Q: What is the target, and where does the binder sit?

A: It is a DUF1499 domain-containing protein from Hyphomonadaceae. The site is a helical face with neighbouring strands and loops. All structures and binding outcomes here come from computational prediction, not measurement.

Q: The target sequence is MLNMSLKTVALCCASSLLLMACATTPAPAGDWLSFATLEPGLPTNRALACDPDICLAADASRPTATYDVSAKAVAAALLKLEPSADFRTEANGDIRARYVDTTAILRFRDDVDVLIRPVTDTSAKVAIYSRSRVGLSDLGKNGARIEALEKDLVTEFAG

The starting minibinder, 81 residues long, is MDFLEFLLRGRRYMTPEEIREFAEFGSRFFAIPGFDPMNPEPFTPRGLSEEEKERNRREAREFKERKRPVIERLRREIAAE

Predicted complex (target, then binder):
């Protein structure tokens, strides 16, 4: 009785540890956010950086950031900064990214969605939507995350 | 399949360090329209000298050779989707 239970527990623990050692950070699942139709509501646990030509239904409190690099270069930099990010290219040339902030504590996850729009062959603008899954207030965390990501991208391109 | 698409599809089968290495390499060339480090030899971009074109081809060729085991693994995994 105990011998079978101990072997079962040990095997499950060893298998779980082995799977965890090989597993990547989970990516967001489900339908991709539509920035065009996004209606974020009250900003108590979320933040949006966007322009009216991208977010047709929302009034963002932050504009997009613009970079003097191609949309592809932005995507590569973002993947370098967030290796767990999922990406999708759109037929119109936009590059989408999404990830869960892995620096958050185990109590809750924050979802980040990014839209990279080519402006020219050597410039792009970037919309970001960051929001908490739970909690009534984020104490400014999601806005700070947008600002930190924008600063990190500037650093990547300053050389 | 160009290098960005390969990177974005292949990332699922890469360690974070492999992702960073490939993304860093790719970012050097994404500002060059029409250059594909996976297929560097037919590269004929406008606005570069012949020396610059050959340097870019050489660097892409060297990266591919250095990372051949990873590239071959990624190609197998992507093909199995």

The first candidate has R to K at position 11, in the binder's first helix. The arginine forms a salt bridge with target D86 and a hydrogen bond to the A85 backbone. Is binding worse or better with lysine?

A: Better, by prediction, so this becomes the parent sequence, on which replacements build. K11 gives up D86, rests against target L79 and hydrogen-bonds to the backbones of P83 and A85. Its compact charged tip probably suits those backbone oxygens.

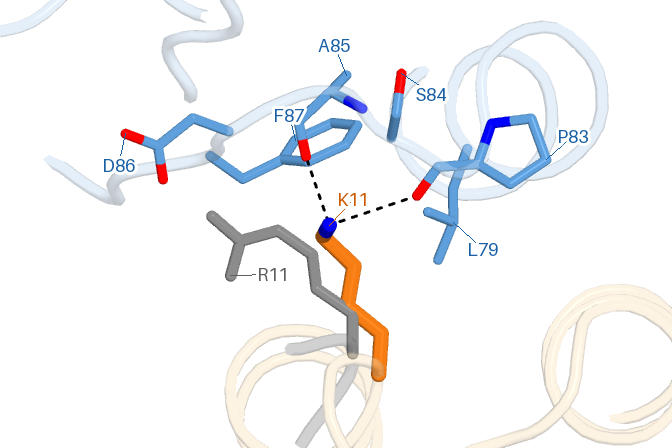
R to K at position 11 near target L79 and P83 to F87, with the old side chain gray, the new orange and target residues blue. Here and below, any dashes link polar atoms that lie close in one sampled model; the discussion ignores those that don't recur across predictions.

Q: Binder A23, in the second helix, lies against target K80. How does A to G at position 23 look for binding?

A: Promising: predicted binding improves greatly, and the replacement is kept. G23 only grazes target A76, A77, L79 and K80, while binder I19 and R20 gain contact with target P83. Removing the methyl group probably lets the helices settle closer.

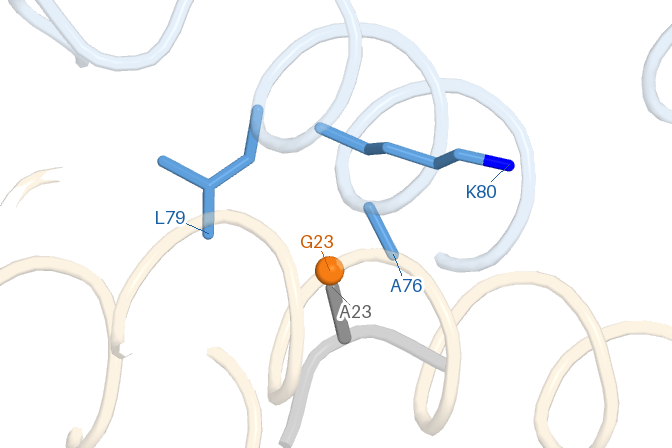
A to G at position 23, with target A76, L79 and K80.

Q: Binder P45 sits in a loop without lasting target contact. What is the net effect of P to G at position 45?

A: A large net loss in predicted binding, with no reliable placement on the target. Contacts don't explain it; proline's rigidity may support the binder's fold.

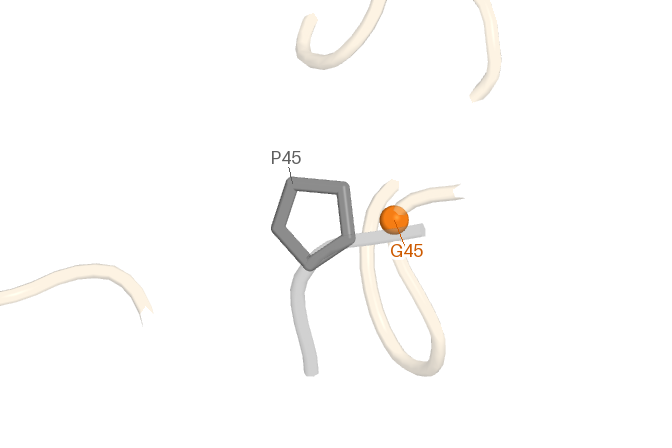
P to G at position 45, with no target residue close enough to draw.

Q: Binder L7, in the first helix, has no consistent target contact at this stage. Does L to I at position 7 make a weaker binder?

A: Not weaker; predicted to be stronger, in fact, and it joins the parent sequence. I7 just brushes target L79, and binder L4 loses contact with target A75, so the contacts leave the gain unexplained.

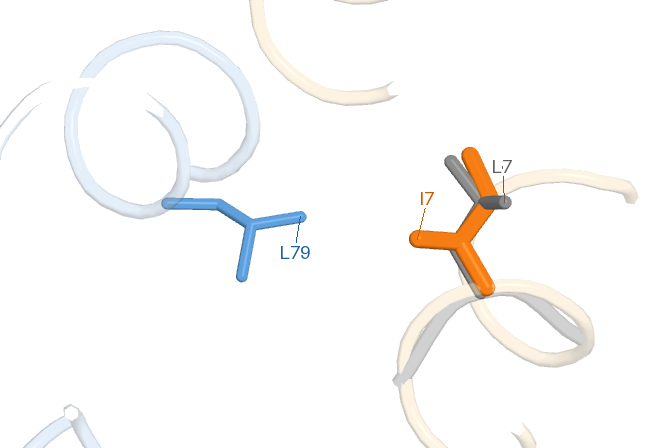
L to I at position 7, with target L79.

Q: Binder G23 skims target A76, A77, L79 and K80. Relative to the parent sequence, is the candidate with G to A at position 23 tighter or looser?

A: Much looser, as modelled, so glycine stays. A23 presses on target L79 and K80, but binder S27 loses target A76 and A77, and binder A31 loses target V69. The methyl group seems to prop the helix away from the surface.

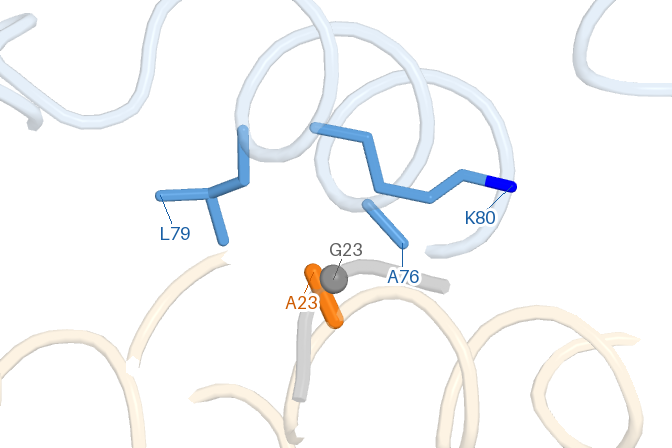
G to A at position 23, with target A76, L79 and K80.

Q: Binder E5, in the first helix, makes no regular contact with the target. Is binding worse or better with E to I at position 5?

A: Far worse in the prediction. I5 hardly reaches target T89. A greasy, beta-branched side chain may be a poor choice for a helix position with so little target to cover it.

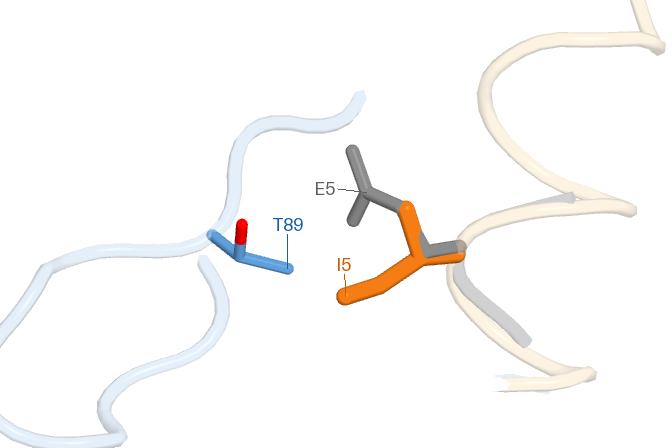
E to I at position 5, with target T89.

Q: Binder F30, in the second helix, lies across target K72, A73 and A76, with a backbone hydrogen bond to S70. How does F to L at position 30 look?

A: Unremarkable, with predicted binding about unchanged, so the parent sequence retains phenylalanine. L30 keeps all those contacts except A76, and some packing appears elsewhere, including binder S27 against target F157. The aromatic ring appears dispensable.

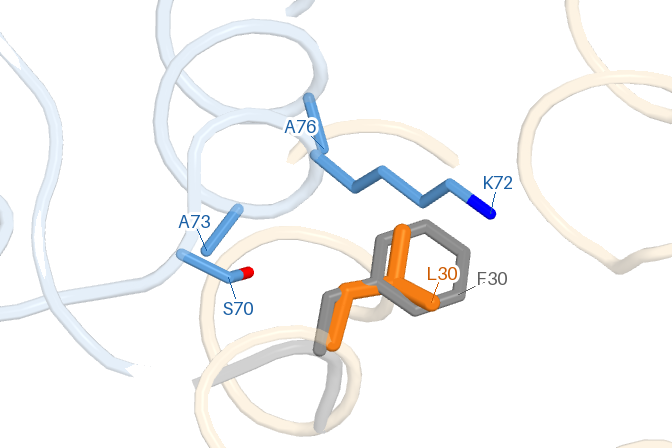
F to L at position 30, with target S70, K72, A73 and A76.

Q: Binder R20, in the second helix, leans on target P83. What is the net effect of R to Y at position 20?

A: A net loss in computed binding. Y20 meets target K80 instead of P83. Arginine's flexible chain may follow this loop better than a stiff ring can.

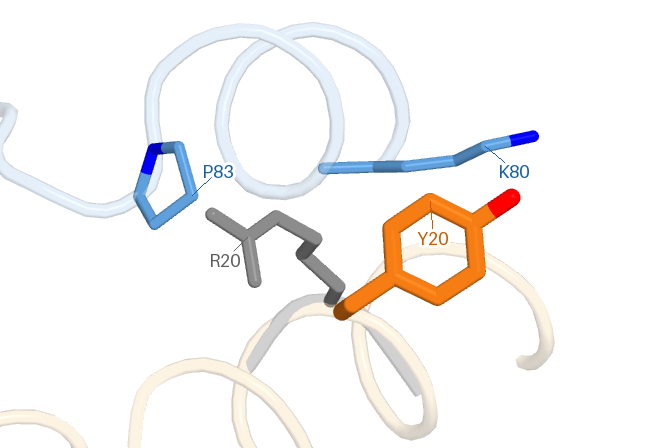
R to Y at position 20, with target K80 and P83.

Q: Binder L4, in the first helix, rests against target K72. Might you tell me if L to E at position 4 makes a weaker binder?

A: Yes, a far weaker one by prediction, with no dependable bound arrangement. Although glutamate could in principle pair with lysine, this spot probably needs nonpolar contact with the lysine's carbon chain.

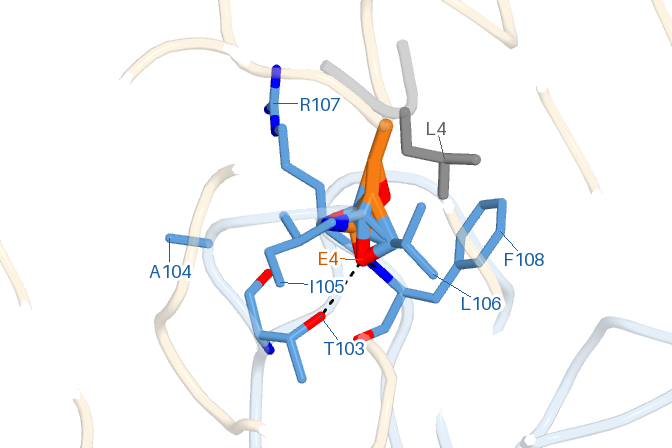
L to E at position 4, the old binder laid onto the new pose, with target T103 to F108.

Q: Binder P16, in the second helix, lightly touches target P83. Is the candidate with P to V at position 16 tighter or looser than the parent sequence?

A: Neither; predicted affinity roughly matches, and proline stays. V16 makes fuller contact with target P83, but that apparently adds little.

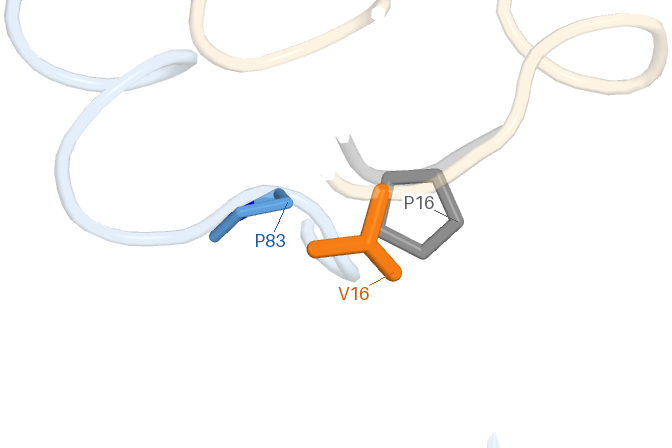
P to V at position 16, with target P83.

Q: Binder K11 now lies against target L79 and F87 and hydrogen-bonds to the P83 and A85 backbones. Is binding worse or better with K to R at position 11?

A: Far worse, as computed. R11 keeps the bond to target A85 and regains the D86 salt bridge, but leaves L79, F87 and P83. The bridge seems a poor trade for lysine's combination of packing and backbone bonds.

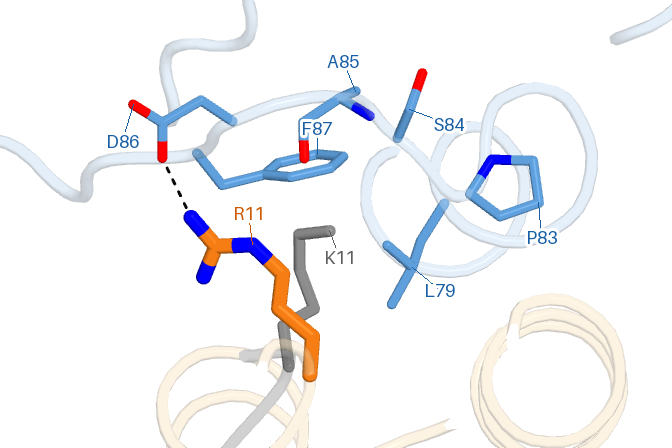
K to R at position 11, with target L79 and P83 to F87.

Q: Back at binder P16, with its faint contact to target P83, how does P to Y at position 16 look?

A: Poor; predicted binding deteriorates sharply, and the binder's placement becomes uncertain. Since valine is tolerated, the likely trouble is tyrosine's bulk rather than the loss of proline.

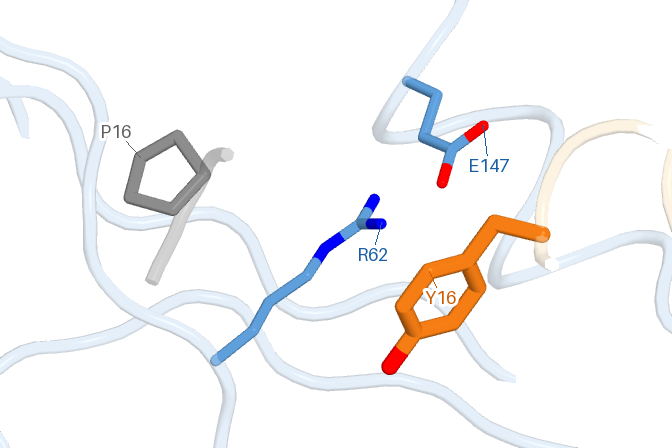
P to Y at position 16, the old binder laid onto the new pose, with target R62 and E147.

Q: What is the net effect of L to G at position 4, where the binder's leucine meets target K72?

A: A large net loss in modelled binding. G4 holds no lasting contact with the target. Together with the glutamate result, this suggests that leucine's nonpolar bulk matters, though glycine may also loosen the helix.

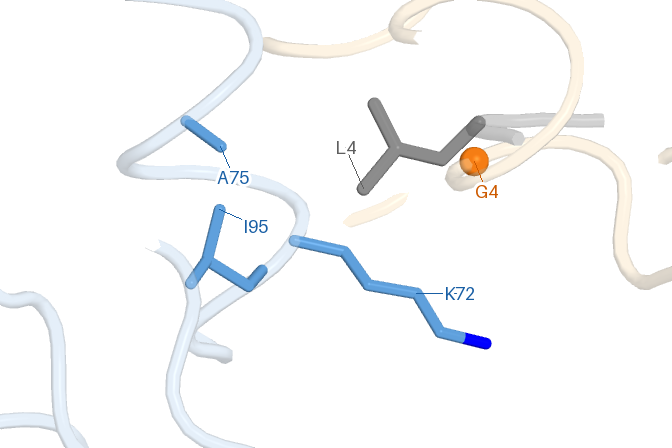
L to G at position 4, with target K72, A75 and I95.

Q: Binder P33, in the loop after the second helix, sits against target T122. Does P to G at position 33 weaken binding?

A: Yes, the expected binding is weaker. G33 loses that contact. The proline ring probably supplies both a small packing surface and a steadier loop.

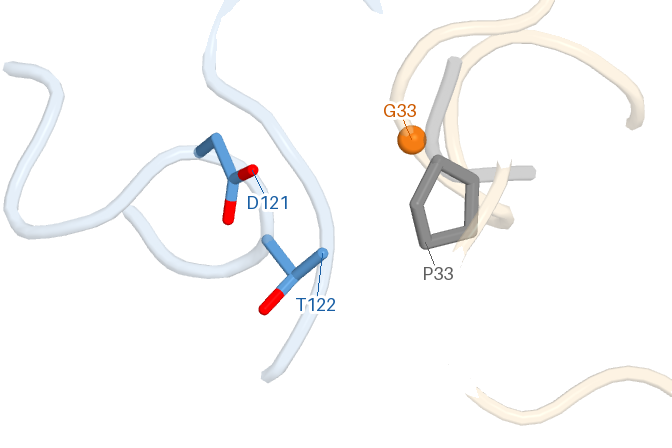
P to G at position 33, with target D121 and T122.

Q: Binder A31, late in the second helix, contacts target V69. Is the candidate with A to G at position 31 tighter or looser?

A: Much looser in the prediction. G31 loses V69 and only skims target S70, A73 and T122. Here the methyl group seems to fill useful space, whereas at position 23 it appears to get in the way.

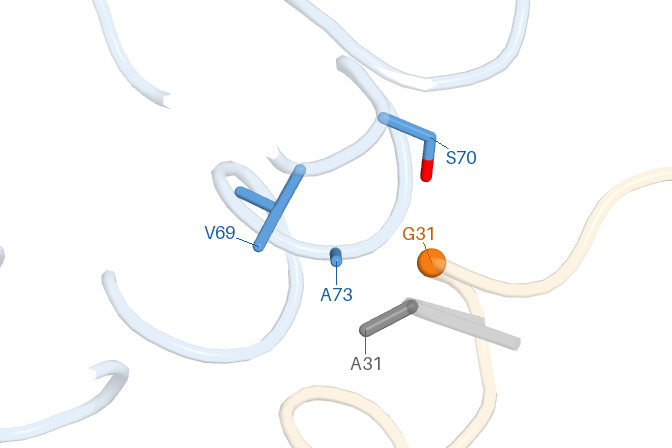
A to G at position 31, with target V69, S70 and A73.

Q: Binder E5 still has no consistent partner on the target. Is binding worse or better with E to Q at position 5?

A: Neither; predicted binding is essentially unchanged, and glutamate stays. Q5 adds a hydrogen bond to target T89 without evident benefit. Set beside isoleucine, this suggests that polarity or shape matters more here than charge.

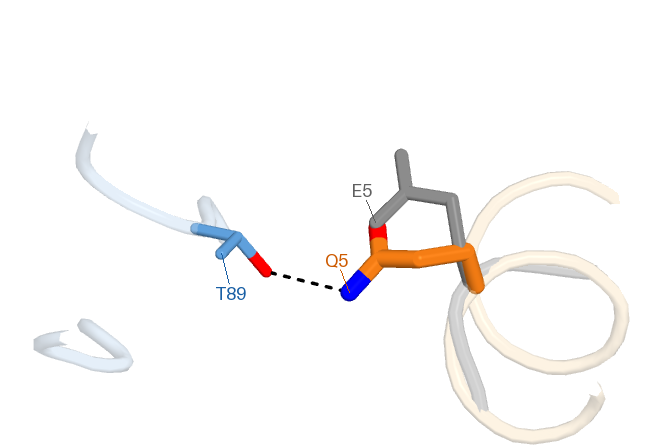
E to Q at position 5, with target T89.

Q: Binder S27, in the second helix, nestles against target A76 and A77. How does S to Y at position 27 look for binding?

A: Poor; computed binding falls steeply, and no trustworthy pose emerges. There is probably no room for a large ring where the helices approach so closely.

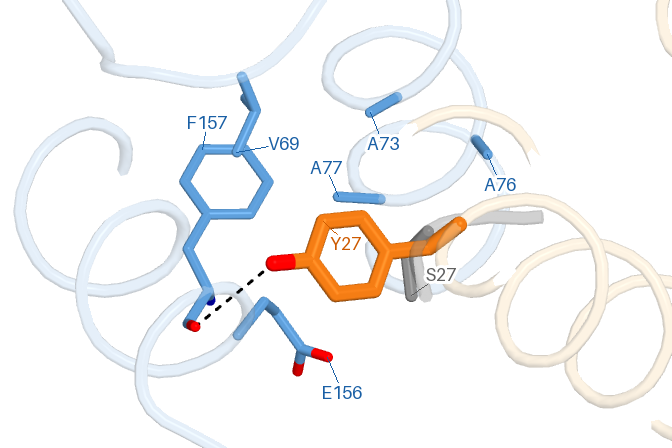
S to Y at position 27, with target V69, A73, A76, A77, E156 and F157.

Q: Which candidate is best overall?

A: The one combining R to K at position 11, A to G at position 23 and L to I at position 7. It is predicted to bind far better than the start, with a confidently modelled interface.

Its sequence is MDFLEFILRGKRYMTPEEIREFGEFGSRFFAIPGFDPMNPEPFTPRGLSEEEKERNRREAREFKERKRPVIERLRREIAAE

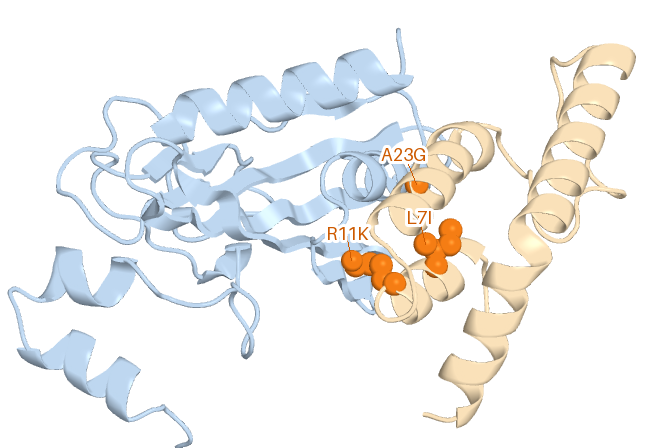
The whole final complex, target pale blue and binder pale orange, with side chains that differ from the start as orange spheres.

Q: What does this target want from a binder?

A: In the binder's first helix, the predictions favor lysine at position 11, reaching the target backbone at P83 and A85, and leucine at 4, against target K72. They prefer isoleucine to leucine at 7, and a polar residue at 5.

Along the second helix, they favor small side chains facing the target: glycine at 23, serine at 27 and alanine at 31. Position 30 accepts phenylalanine or leucine, and 16 proline or valine. Arginine is preferred at 20, and proline at loop positions 33 and 45. Binder D2 and E24 form salt bridges with target K72 and K80, and binder L8 and I19 add nonpolar packing, though no candidate tests these.

The predictions argue against tyrosine at 16, 20 or 27, arginine at 11, alanine at 23, isoleucine at 5, glutamate at 4, and glycine at 4, 31, 33 or 45.